Nanobody designs against methylmalonyl-CoA epimerase

Target, methylmalonyl-CoA epimerase: MKLEHIGIAVKDLAASNELFASLLGRAHYKIEAVESEGVSTSFFMAGESKIELLEASRADSPIAKFIEKRGEGIHHLAFEVEDIEAEMKRLQAEGYRLLNETPKRGADNKLICFLHPKSSNGVLVELCQSIKD

Starting nanobody, numbered sequentially along the chain: QVQLVESGGGLVQAGGSLRLSCAASGFDDDDYGIRWYRQAPGKEREWVAAIWVFDGSTYYADSVKGRFTISRDNAKNTVYLQMNSLKPEDTAVYYCNVRDIWAVNSEYDYWGQGTQVTVSA

This is the structural model for those sequences.
Amino acid sequence: MKLEHIGIAVKDLAASNELFASLLGRAHYKIEAVESEGVSTSFFMAGESKIELLEASRADSPIAKFIEKRGEGIHHLAFEVEDIEAEMKRLQAEGYRLLNETPKRGADNKLICFLHPKSSNGVLVELCQSIKD
Amino acid sequence: QVQLVESGGGLVQAGGSLRLSCAASGFDDDDYGIRWYRQAPGKEREWVAAIWVFDGSTYYADSVKGRFTISRDNAKNTVYLQMNSLKPEDTAVYYCNVRDIWAVNSEYDYWGQGTQVTVSA
């Protein structure tokens, strides 16, 4: 299991793309929308890991509600795994509360699952697995 | 564990009304919302309405604005979808689904079994 990305909720993706491009010394390499969730995501490389900036594209988006309740900032940590179904079973047996019962398709061609923040000191944890053909 | 149970579906003539219920349990906080979706035979599932628990805000698809009202009974942890001025094109299986402020880029697995709504001409 390795840190794959950090997701950061932002109010203005264009402004934050400029901010993080200056901070990291390189521009985002991709923007991807998940229209069903009303979210647009910018992707930056930071060494072996990524920074994902998350903007709400609709007022009903989870990201809009996160920002309303908690402000801009770190939304989640994501860890890459080789077998997401096996990891989900192990973590559930160890008493972690999964937000997903089965892996779901997420951004960046990943299968994903979330652990409830109460299982991890108030930090939202994502498990992700690259989708292989 | 989160559980969602829909009820209140049935057969109704065009112009009539129905109220759907989504009984929701297993939540530790108010960081979630309940969404209604519907799926007609041979079509993709479409979002209908949403309510967020922590602020009570409500949202509607354009196709149902002014006809449908989503609400929540805090004492019973039950979300309602009041459907007025029903049209034959509202015929579908209606599902409730939970969404959390944390669950971006995916949907929760927690879906109810659905309740059938049939609107006859």

All structures and outcomes here were computed, and none was measured in an experiment.

Design 1. Scored S57D+N105G. Predicted verdict: gain. The starting nanobody had no reliable pose. Now D57 in CDR2 formed a salt bridge with target K65, despite lying near the like-charged target E68, while G105 in CDR3 only grazed target E37. The charge pair may have anchored CDR2, or glycine may have freed CDR3 to bend. This became the incumbent.

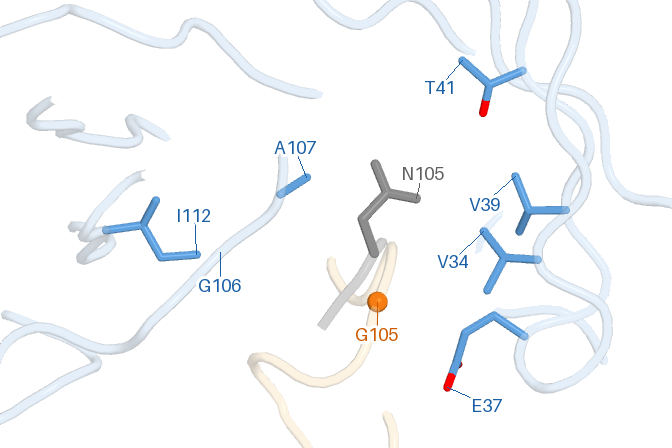
N105G near target E37, V39 and I112, with the old side chain gray, the new one orange and target residues blue. Throughout, dashed lines are the polar contacts of just the one model drawn; the discussion ignores those that don't recur across predictions.

Design 2. Think of E107A as neutral for predicted binding. In CDR3, E107 had rested against target I112 and F114. Alanine kept the F114 contact and made a backbone hydrogen bond to target N100, suggesting that the acid was dispensable beside these nonpolar residues. The incumbent stayed.

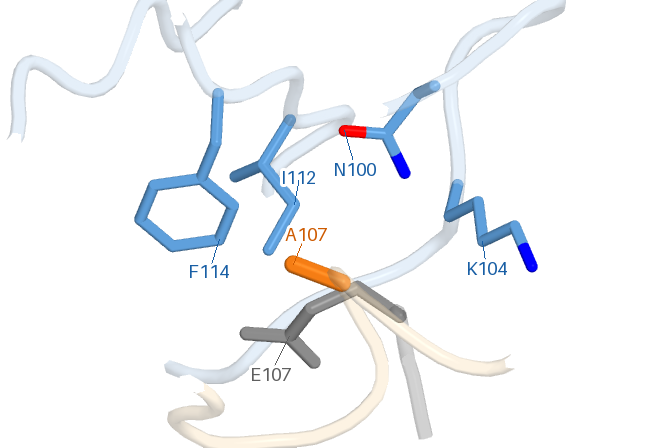
E107A with target N100, K104, I112 and F114.

Design 3. D57L+Y59R appeared strongly detrimental to predicted binding. No dependable pose remained. In CDR2, D57 had paired with target K65, while Y59 had packed against target A59, D60 and K65 and hydrogen-bonded to that lysine. Leucine cannot form a salt bridge and arginine could repel K65, so either change might have been responsible. Both were dropped.

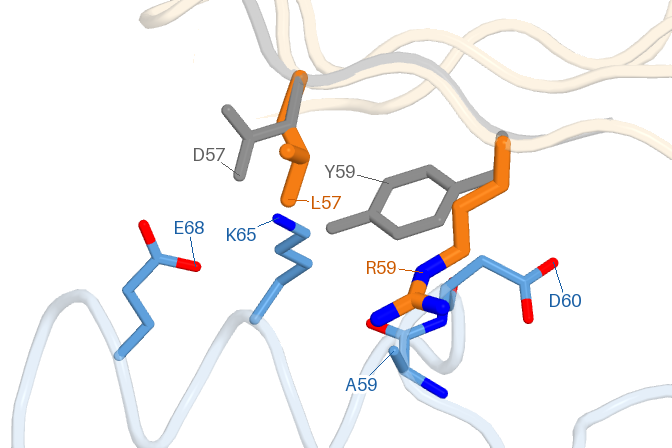
D57L+Y59R laid onto the earlier pose, with target A59, D60, K65 and E68.

Design 4. Scored D55N+Y108F. Predicted verdict: gain. In CDR2, position 55 traded a salt bridge with target K65, and an unfavorable closeness to target E68, for a hydrogen bond to E68. In CDR3, Y108 had packed on target L99, and F108 reached target F114 and L124 as well. Binder W102 gained a backbone hydrogen bond to target H75. Less repulsion and better nonpolar packing were both plausible causes. This became the incumbent.

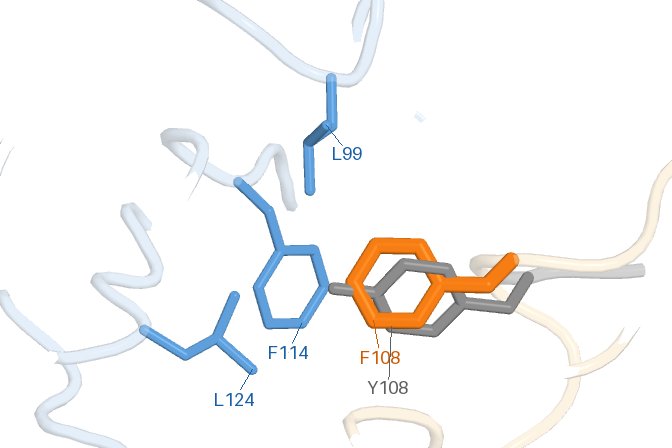
Y108F with target L99, F114 and L124.

Design 5. Think of V104L as a downgrade to predicted binding. This CDR3 residue moved from target L54 to target I63 and H75. Binder S106 gained a backbone hydrogen bond to target E37, but W102 lost its packing and hydrogen bond with target H75, and A103 left target P62. In this setting, the longer side chain seemed to displace its neighbors. Valine was retained.

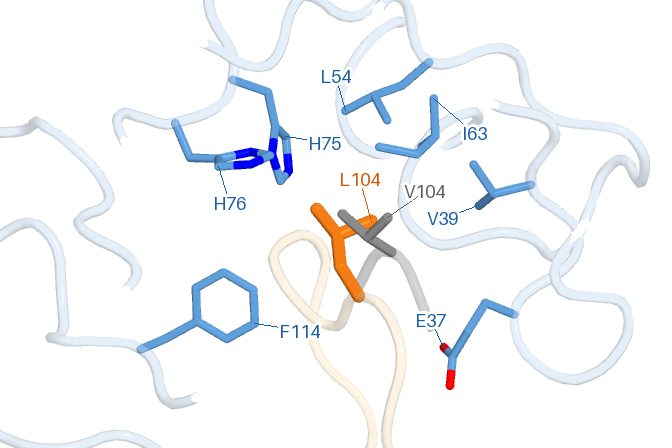
V104L with target L54, I63, H75 and H76.

Design 6. D31H+I101V appeared very harmful to predicted binding. The model found no convincing pose. D31 in CDR1 had formed salt bridges with target K69 and R70, and I101 in CDR3 had packed on target K65 and F66, with a backbone hydrogen bond to target H75. Removing the charge or shortening the nonpolar side chain could each have loosened the hold on this helix. Neither change was kept.

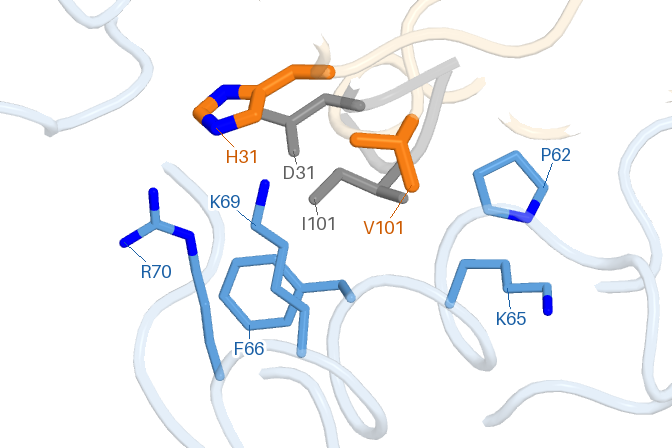
D31H+I101V with target K65, F66, K69 and R70.

Design 7. Scored D29I. Predicted verdict: large loss. The pose became uncertain, although D29 in CDR1 had only brushed target H116 and K118. Such faint contacts did not explain the result. A branched, hydrophobic residue may have distorted this polar loop. The incumbent stayed.

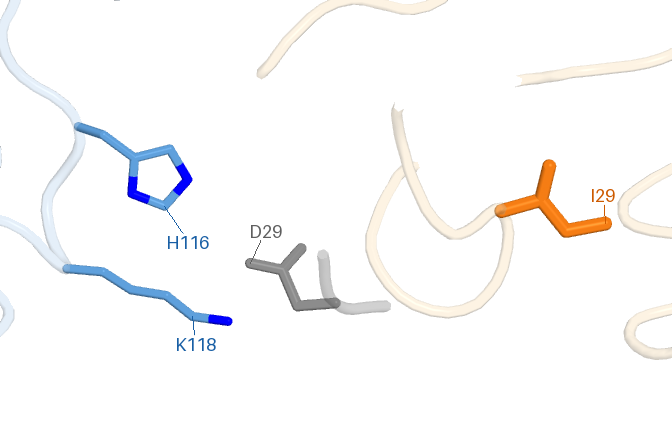
D29I laid onto the earlier pose, with target H116 and K118.

Design 8. Think of E107H+F108S as a predicted downgrade to binding. H107 hydrogen-bonded to target E37 instead of packing on target I112 and F114. S108 merely skimmed target K104, where phenylalanine had covered target L99, F114 and L124. Binder D109 gained a salt bridge with target K104 and a hydrogen bond to the target E101 backbone, but I101 lost target K65 and W102 lost target H75. The new polar contacts apparently could not replace the packing, and the pair was discarded.

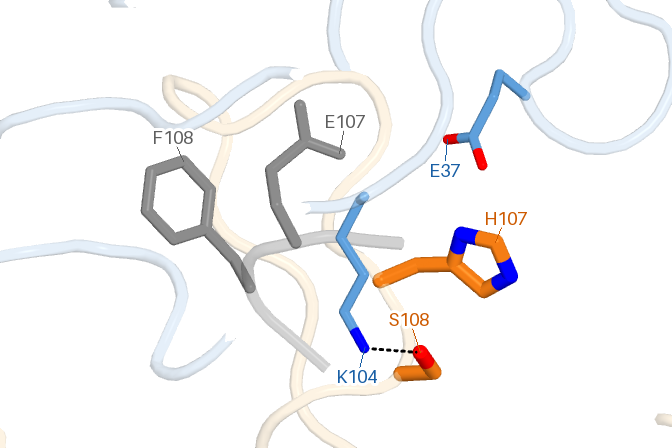
E107H+F108S with target E37 and K104, the old binder laid onto the new pose.

Design 9. D29S+E107A appeared strongly beneficial to predicted binding. S29 made no lasting target contact, and A107 kept target F114 while giving up I112. Elsewhere, binder D31 gained packing on target K69, and I101 on target K69 and R70. D31 lost its salt bridge with target R70, V104 left target L54, and F108 left target F114. E107A alone had been neutral, which hinted at a role for S29, perhaps in easing repulsion within the acidic CDR1. That test used an earlier incumbent, however, so the credit remained unresolved. The pair became the incumbent.

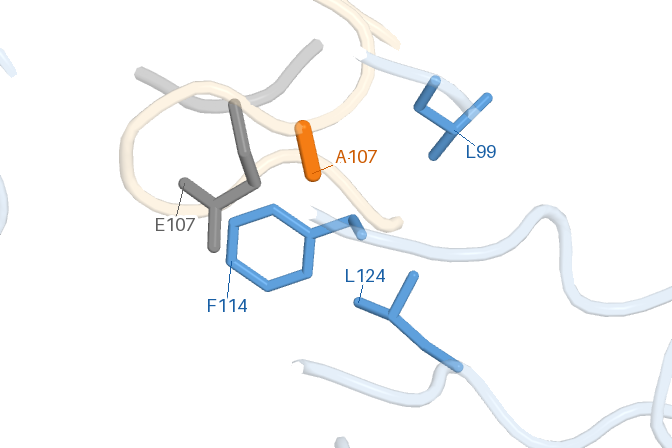
E107A with target L99, F114 and L124, the old binder laid onto the new pose.

Design 10. Scored Y59I+G105S. Predicted verdict: large loss. The nanobody could no longer be placed reliably. Y59 had lain against target A59, D60 and K65, and isoleucine offered neither its ring nor a side-chain hydrogen bond to K65. G105 had made a backbone hydrogen bond to target E37, possibly in a conformation less comfortable for serine. Both changes were dropped.

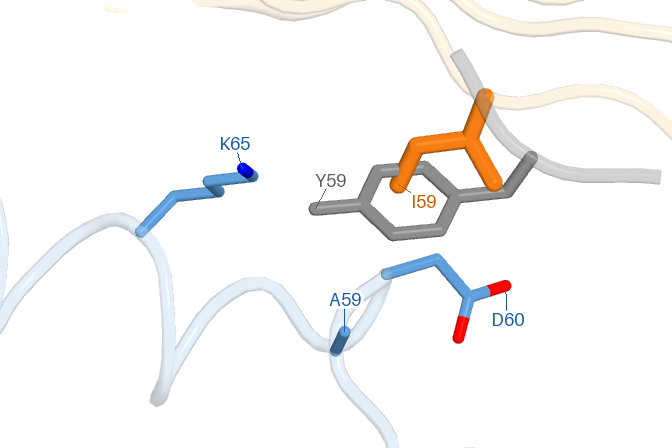
Y59I with target A59, D60 and K65.

Design 11. Think of I101W+S106N as a major downgrade to predicted binding. No credible pose emerged. I101 had fitted against target K65, F66, K69 and R70, where tryptophan was perhaps too bulky. S106, also in CDR3, had hydrogen-bonded to target N100 through both backbone and side chain and packed on target K104, an arrangement asparagine might have upset. The incumbent stayed.

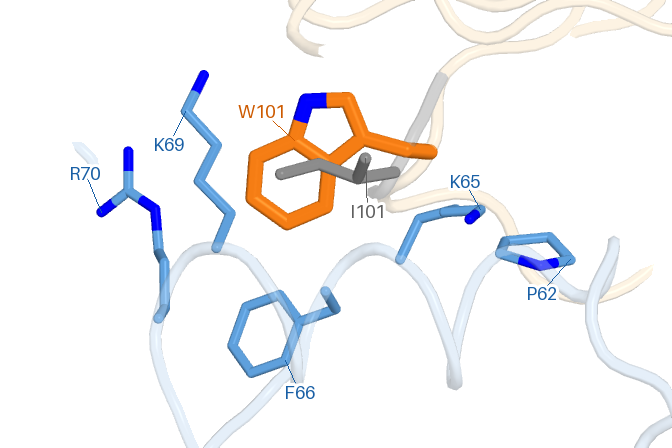
I101W with target P62, K65, F66, K69 and R70.

Design 12. N55E+D57R appeared severely detrimental to predicted binding. The model again failed to settle on a pose. N55 had hydrogen-bonded to target E68, and D57 had formed a salt bridge with target K65. Each replacement carried the same charge as that partner, making repulsion a likely explanation. Neither was kept.

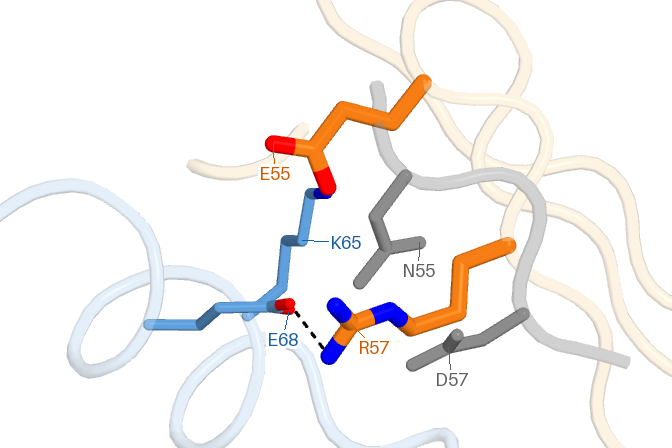
N55E+D57R with target K65 and E68.

Design 13. Scored D28T+D100W. Predicted verdict: large loss. In CDR1, T28 gave up the salt bridge to target R97 and only grazed target R97, H116 and K118. In CDR3, W100 added bulk but made just faint contact with target P62 and L99. Binder I101 and W102 both came off target R70. New contacts, including D31 with target R70 and W102 with target L99, apparently did not compensate. The pair was discarded.

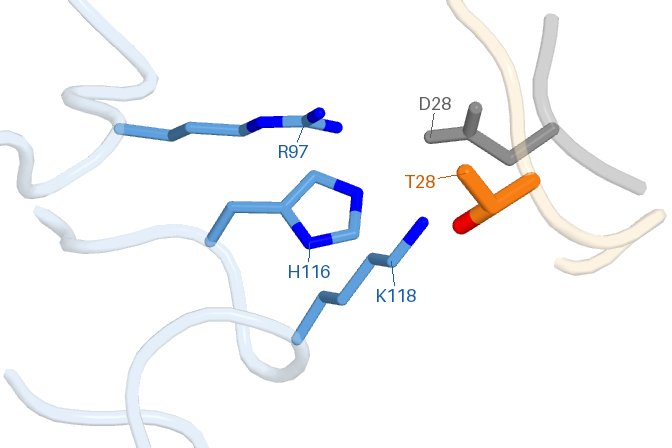
D28T with target R97, H116 and K118.

Design 14. Think of G105S+A107G as a downgrade to predicted binding. S105 packed on and hydrogen-bonded to target H76, replacing glycine's backbone bond to target E37. G107 lost target F114 and hardly reached target K104. The backbone hydrogen bond to target H75 passed from binder W102 to I101, which lost target K69. CDR3 seemed to have shifted, through either the added serine side chain or the missing alanine methyl. The incumbent stayed.

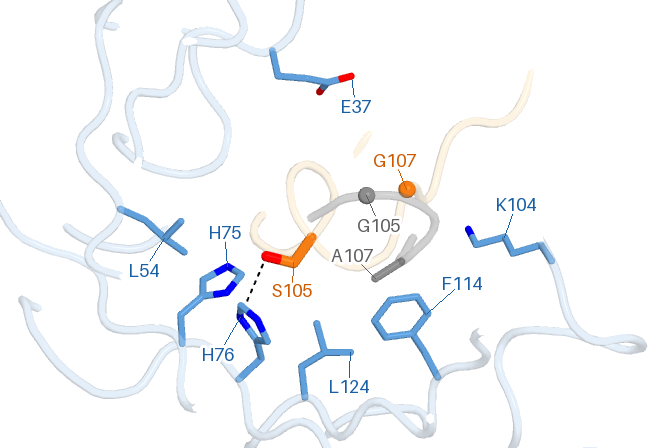
G105S+A107G with target E37, H76, K104 and F114.

Design 15. V104L appeared beneficial to predicted binding. Valine had packed on target H75, H76 and F114, whereas leucine packed only on H75, so the contacts did not explain the gain. The same change had hurt in design 5, before D29S+E107A, when valine lay against target L54. This time no neighboring contacts were lost, suggesting that the adjusted loop could accommodate leucine. This became the incumbent.

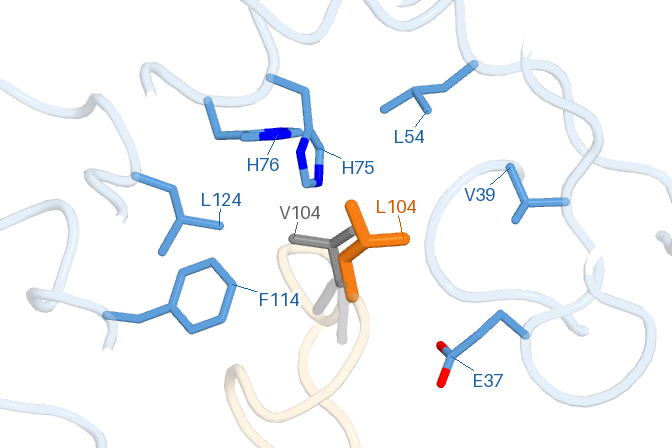
V104L with target L54, H75, H76 and F114.

Design 16. Scored D31G+R99Y. Predicted verdict: loss. G31 retained only a glancing contact with target K69, where aspartate had packed and formed a salt bridge. In CDR3, Y99 packed on target P62 in place of arginine's salt bridge with target E37. Binder D28 and D30 gained backbone hydrogen bonds to target H116 and K69, respectively, while F54 left target E68. The lost charge pairs probably outweighed the gains, and the incumbent stayed.

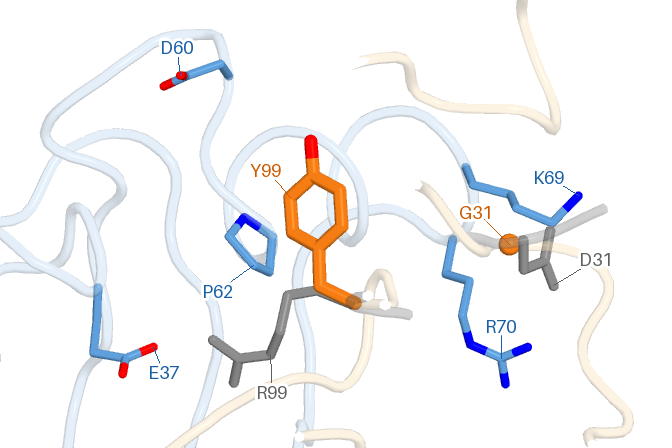
D31G+R99Y with target E37, P62 and K69.

Design 15 was the best overall, carrying D29S, D55N, S57D, V104L, N105G, E107A and Y108F. It had a confidently modelled interface and was predicted to bind far better than the start.

Final nanobody: QVQLVESGGGLVQAGGSLRLSCAASGFDSDDYGIRWYRQAPGKEREWVAAIWVFNGDTYYADSVKGRFTISRDNAKNTVYLQMNSLKPEDTAVYYCNVRDIWALGSAFDYWGQGTQVTVSA

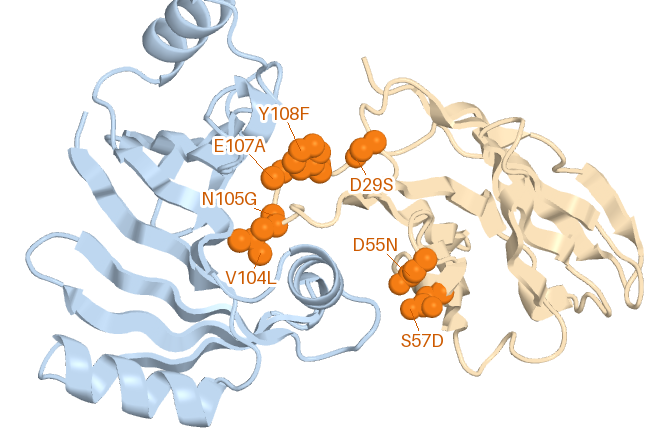
The final complex, with the target pale blue, the binder pale orange and side chains differing from the start as orange spheres.

The predictions favored a binder that matched the target's charges: aspartate at 28 for target R97, at 30 and 31 for target K69 and at 57 for target K65, with arginine at 99 for target E37. Neutral asparagine at 55 suited target E68. Binder W52, F54 and Y59 supplied aromatic packing along the target stretch from A59 to K69.

In CDR3, the favored arrangement placed a medium-sized nonpolar I101 against target K65, F66, K69 and R70, and an aromatic W102 against target F66, R70, H75 and L124. Small residues followed: G105 at target E37, S106 at target N100, and A107 on target F114 and L124. The F108 ring covered target L99, H116 and P117. Leucine at 104 helped only in the later background.

The predictions disfavored isoleucine at 29, where serine was accommodated. They also went against designs that removed the salt bridges at 28, 31, 57 or 99, put like charges opposite target K65 and E68, replaced Y59 or G105, resized I101, or made 108 small and polar. Those latter warnings came from paired changes, so each was less certain for any single position.